The target was a thioesterase domain-containing protein, possibly a single domain of it.

Target sequence: MAERESRPLAWLGIETVKAGRGEVALEMEGRPDFADGDRIHRGFLAVLAQSALEGAIAADAVPGQAASGFDLQCNFTGVARAGERLRAVARVVHSGRRTALAECTITGPQGRLIGTATATFQPAEADG

Starting antibody Fv, with heavy and light chains each numbered sequentially: VH: QVQLVQSGAEVKKPGASVKVSCKASGYTFTDYLMNWVRQAPGQGLEWIGWINPGTGSTKYNEKFKGRVTMTRDTSISTAYMELSRLRSDDTAVYYCATTRKYPNPYPEYWGQGTLVTVSS VL: DIQMTQSPSSLSASVGDRVTITCKASQNINDAVAWFQQKPGKAPKALIYSADRLLSGVPSRFSGSGSGTDFTLTISSLQPEDFATYYCQQYWDKPFTFGQGTKLEIK

All structures and binding effects described here were computed, and none was measured.

The first candidate carried light Y49Q, at a framework position with no consistent target contact. Its predicted affinity was compromised relative to the starting design, which remained the parent. The variant could not be placed reliably on the target. Direct contacts did not explain this, though the tyrosine may have supported neighboring loops.

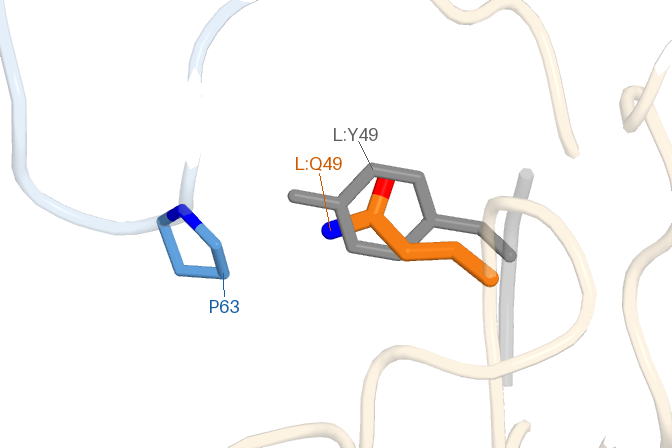
Light Y49Q is shown near target P63, with the old side chain gray, the new one orange and target residues blue. The close-ups each come from a single predicted structure, whose polar contacts are dashed; some don't hold up in repeat predictions, and the text doesn't count them.

Heavy K101R changed a CDR-H3 lysine that had no lasting contact with the target. The predicted binding verdict was an improvement, and this candidate became the parent. R101 lay against target M1, heavy Y102 gained a hydrogen bond to the backbone of target G55, and heavy P103 exchanged contacts at target T16 and A19 for A59. Arginine kept the positive charge, so its longer reach and broad, flat tip may have helped seat the loop.

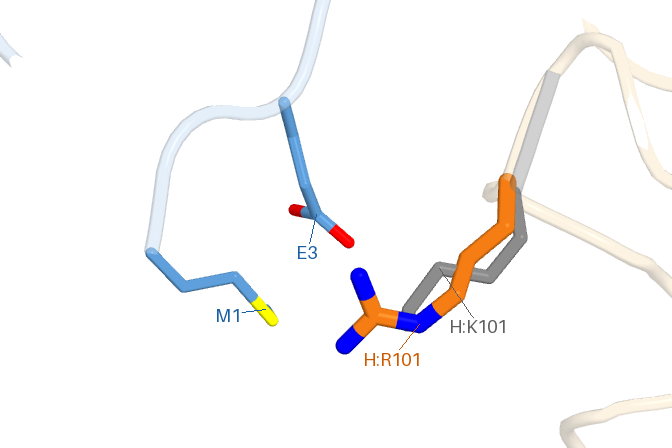
Heavy K101R is shown with target M1 and E3.

Next came heavy R100L, where the arginine only grazed target E3 and E5. Carrying it, the binder was predicted to be essentially unchanged in binding, and the parent stayed. L100 brushed target A2 and E3, suggesting that this loosely engaged position depended little on charge in this parent.

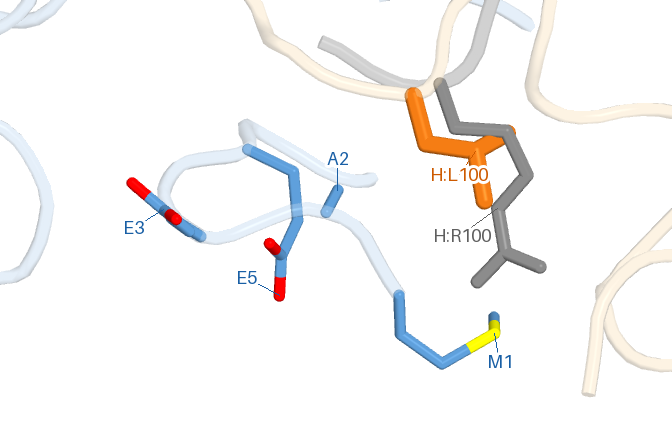
Heavy R100L is shown with target M1, A2, E3 and E5.

Heavy P103N was paired with light R53K. The proline had rested on target V24, G55, A58 and A59. The arginine had touched target P63 and hydrogen-bonded to the D60 and A61 backbone, close to the like-charged R21. With these edits, the binder was expected to bind far less avidly, and the parent was kept. No dependable pose emerged. Replacing a rigid, nonpolar ring with an amide on a hydrophobic patch was a plausible cause, but the lysine could also have contributed.

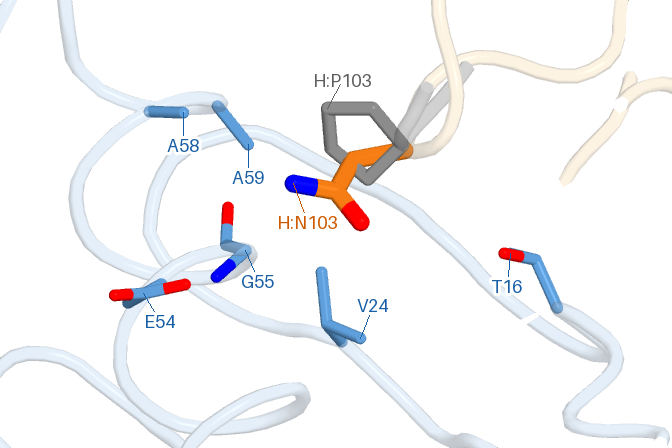
Heavy P103N is shown with target T16, V24, E54, G55, A58 and A59.

The next candidate combined heavy N52Y and N104Y with light R53Y and K94M. Heavy N52 had skimmed target A10, G13 and E15, heavy N104 target A19, and light K94 target T16 and V17. Light R53 had lain along target D60, A61 and P63. Here the edits kept predicted binding steady, and the parent stood. Heavy Y52 reached target E15 and the T16 backbone, heavy Y104 engaged target A59, and light Y53 covered target R21, A61 and P63, while light M94 found no partner. Losses elsewhere, including the bond from heavy Y102 to target G55, may have offset the added surface.

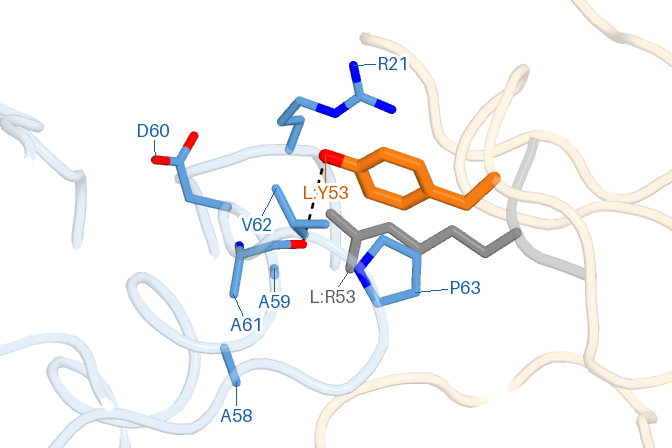
Light R53Y is shown with target R21 and A58 through P63.

Heavy N52L, Y102S and P105G were tried with light K94T. Heavy Y102 had lain against target L9 and G55 and hydrogen-bonded to the S51 and G55 backbone. Heavy P105 had touched target T16, while heavy N52 and light K94 made only glancing contacts. Predicted affinity was severely compromised, leaving the parent in place. The binding pose was uncertain. Removing an aromatic ring while making CDR-H3 more flexible may have undermined the interface, though no edit was isolated.

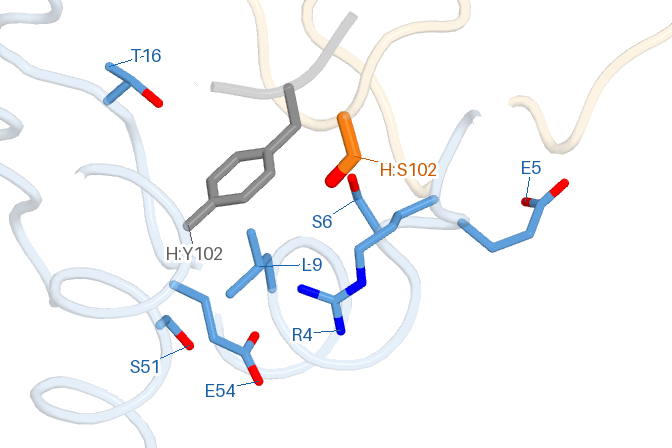
Heavy Y102S is shown with the variant laid onto the parent's pose, near target residues including L9, T16 and S51.

Heavy D31G, S57N, N104F and P105L came together. D31 had touched target R7 and P105 target T16, while S57 and N104 had grazed target E15 and A19, respectively. The computed verdict on binding was an improvement, and all these edits passed into the new parent. N57 hydrogen-bonded to target E15, F104 rested on target A59, and L105 spanned target T16 and K18. G31 merely brushed target A10. Broader nonpolar coverage and a longer polar side chain at E15 could explain the gain, but the credit belonged to the set.

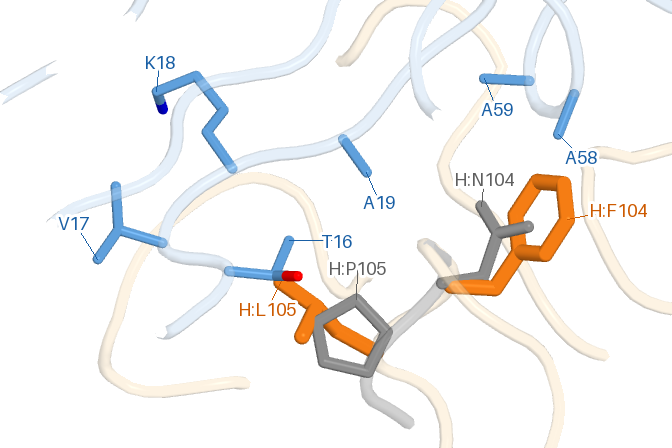
Heavy P105L and N104F are shown with target T16 through A19, A58 and A59.

Heavy L33G and light I29T altered a leucine that just reached target T16 and an isoleucine with no regular target contact. Carrying both, the binder was modelled as improved in binding, and it became the parent. Neither new residue held a target contact. However, heavy R100 formed a salt bridge with target E3, and heavy Y32 bonded to the target R4 backbone, while some light-chain hydrogen bonds to target R21 and A59 disappeared. The benefit was probably indirect, through a shift in how the loops sat.

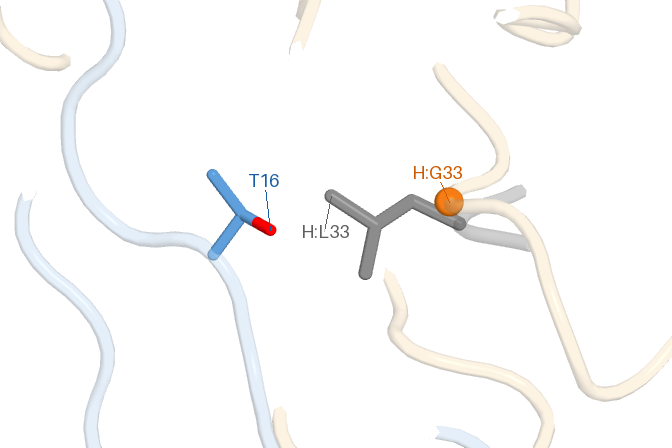
Heavy L33G is shown with target T16.

Heavy Y32W, R100Y and Y102G were combined with light A32S. Heavy Y32 had bonded to target R4, and heavy R100 had paired with target E3. Heavy Y102 had sat against target L9, L26 and G55 while bonding to the S51 backbone, and light A32 had skimmed target A19 and G20. With these edits, the binder was predicted to bind much less avidly, so the parent was retained. All the edited heavy positions lost their hold. A new hydrogen bond from light S32 to the target A19 backbone apparently could not make up for the missing ring and salt bridge.

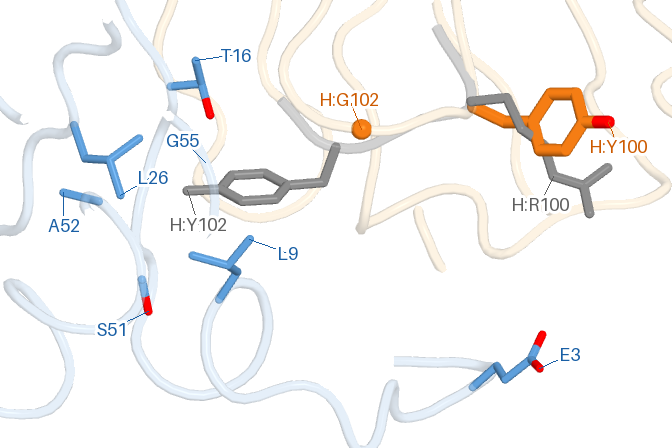
Heavy Y102G and R100Y are shown with target residues including E3, L9, L26, S51 and G55.

Another candidate carried heavy R100S, Y102E, P103S and Y109W. R100 and Y109 had both engaged target E3, Y102 had occupied the patch at target L9 and L26, and P103 had covered target A19, V24, G55, A58 and A59. Here the edits lowered predicted binding, and the parent remained. S100 and W109 no longer held target E3. E102 made hydrogen bonds to target S6 and T16, and S103 to the target G55 backbone, but contact with target L26 and V24 was gone. Polar bonds seemed a poor exchange for nonpolar burial.

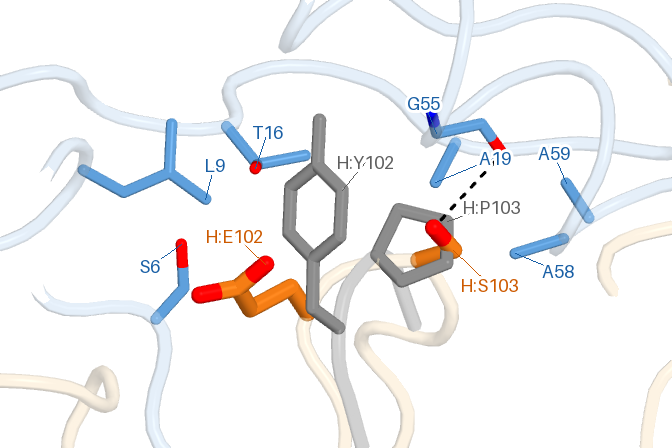
Heavy Y102E and P103S are shown with target S6, L9, T16, A19, G55, A58 and A59.

Heavy Y102F removed only the hydroxyl from the ring that lay on target L9, L26 and G55 and bonded to the S51 backbone. Predicted affinity was essentially unaltered, and the parent was kept. F102 preserved the nonpolar contacts without that hydrogen bond, implying that the ring mattered more than its hydroxyl.

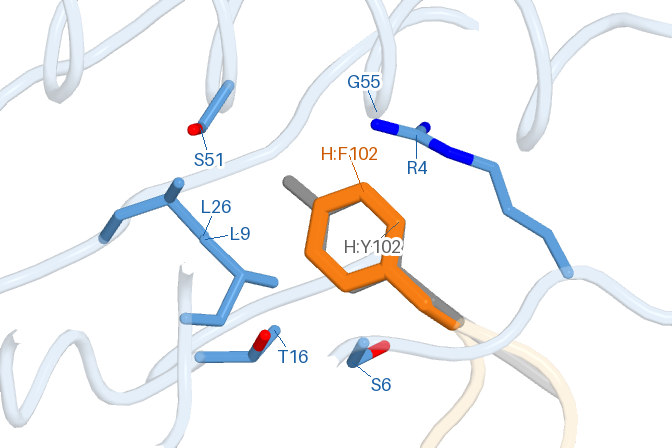
Heavy Y102F is shown with target residues including L9, L26, S51 and G55.

Heavy G31I and Y102K were joined by light D31G and R53M. Heavy G31 had grazed target A10, and heavy Y102 had covered target L9, L26 and G55. Light D31 had formed a salt bridge with target R21, and light R53 had followed target D60 through P63. The predicted verdict was worsened binding, and the parent stayed. Heavy I31 reached target E3 and E5, but heavy K102 only brushed target A58, light G31 lost target R21, and light M53 kept only target P63. The vacated hydrophobic patch and lost polar bonds were all plausible contributors.

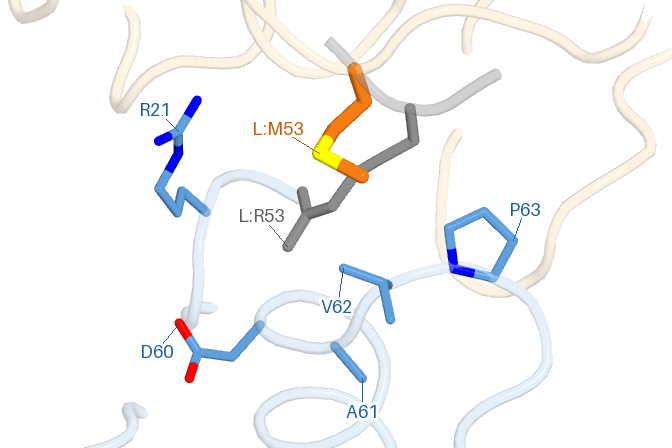
Light R53M is shown with target R21 and D60 through P63.

Heavy Y32A and L105T replaced the tyrosine bonded to the target R4 backbone and the leucine lying across target T16, K18 and A19. Carrying them, the binder was expected to bind about as well as the parent, which was retained. A32 had no consistent contact, and T105 touched only target T16. The lost contacts therefore appeared dispensable in this setting.

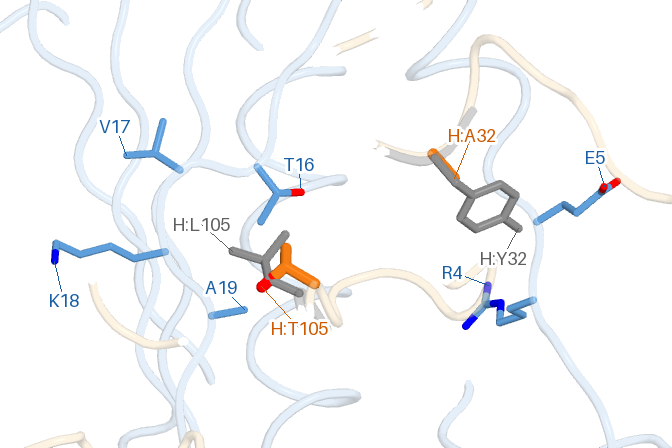
Heavy L105T and Y32A are shown with target R4, E5 and T16 through A19.

Heavy T28S, R100P, Y102W and P103N formed the next candidate. T28 had hydrogen-bonded to target E5, R100 had paired with target E3, and Y102 and P103 had covered the nonpolar surface around target L26, V24 and G55. With these edits, the model indicated less avid binding, and the parent stood. S28 kept its backbone bond to target E5 but lacked the side-chain bond, and P100 lost target E3. W102 touched target L9, S51, E54 and G55 but not L26, while N103 bonded to target T16 and left A19, A58 and A59. A poorer fit and the missing salt bridge may both have counted.

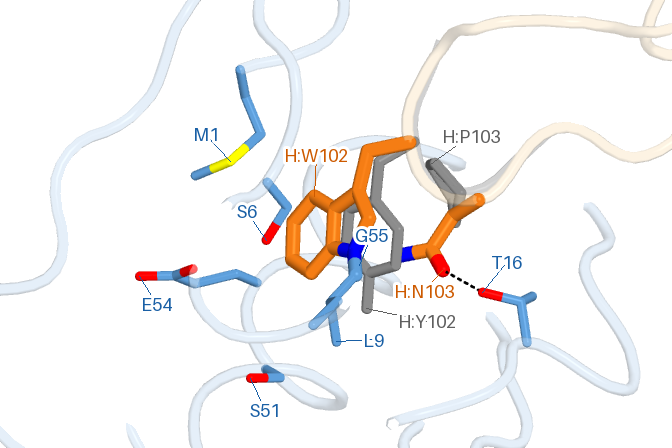
Heavy Y102W and P103N are shown with target residues including L9, T16, S51, E54 and G55.

The best design overall carried heavy D31G, L33G, S57N, K101R, N104F and P105L with light I29T. Its predicted binding was far better than that of the start, and its modelled interface was confident.

Final sequence: VH: QVQLVQSGAEVKKPGASVKVSCKASGYTFTGYGMNWVRQAPGQGLEWIGWINPGTGNTKYNEKFKGRVTMTRDTSISTAYMELSRLRSDDTAVYYCATTRRYPFLYPEYWGQGTLVTVSS VL: DIQMTQSPSSLSASVGDRVTITCKASQNTNDAVAWFQQKPGKAPKALIYSADRLLSGVPSRFSGSGSGTDFTLTISSLQPEDFATYYCQQYWDKPFTFGQGTKLEIK

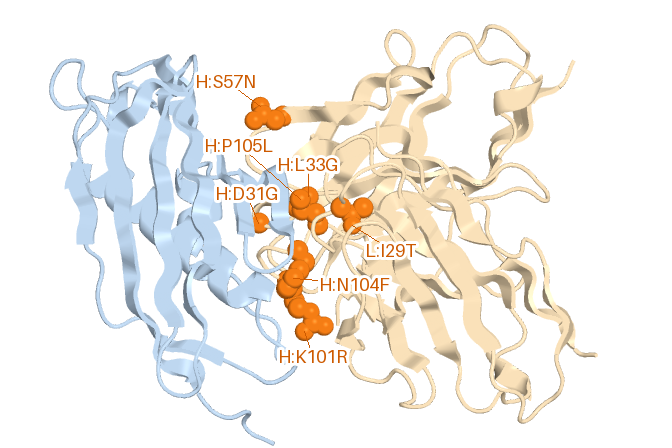
The final complex is shown with the target pale blue, the binder pale orange and side chains that differ from the start as orange spheres.

The predictions favored a nonpolar CDR-H3 tip, with tyrosine or phenylalanine at heavy 102 against target L9, L26 and G55, and proline at heavy 103 over target A19, V24, A58 and A59. Beside it, heavy F104 and L105 belonged to a favorable set, although threonine was tolerated at 105. Around this core, the favored design placed heavy R100 and R101 at target E3, heavy N57 at target E15, and acidic light D31 and D52 at target R21. Light R53 followed the backbone of target D60 and A61.

The predictions argued against light Y49Q and against candidates with small, charged or oversized residues at heavy 102 or polar ones at heavy 103, although those heavy-chain edits were only tried alongside others. Extra hydrogen bonds or aromatic contacts did not by themselves ensure better predicted binding.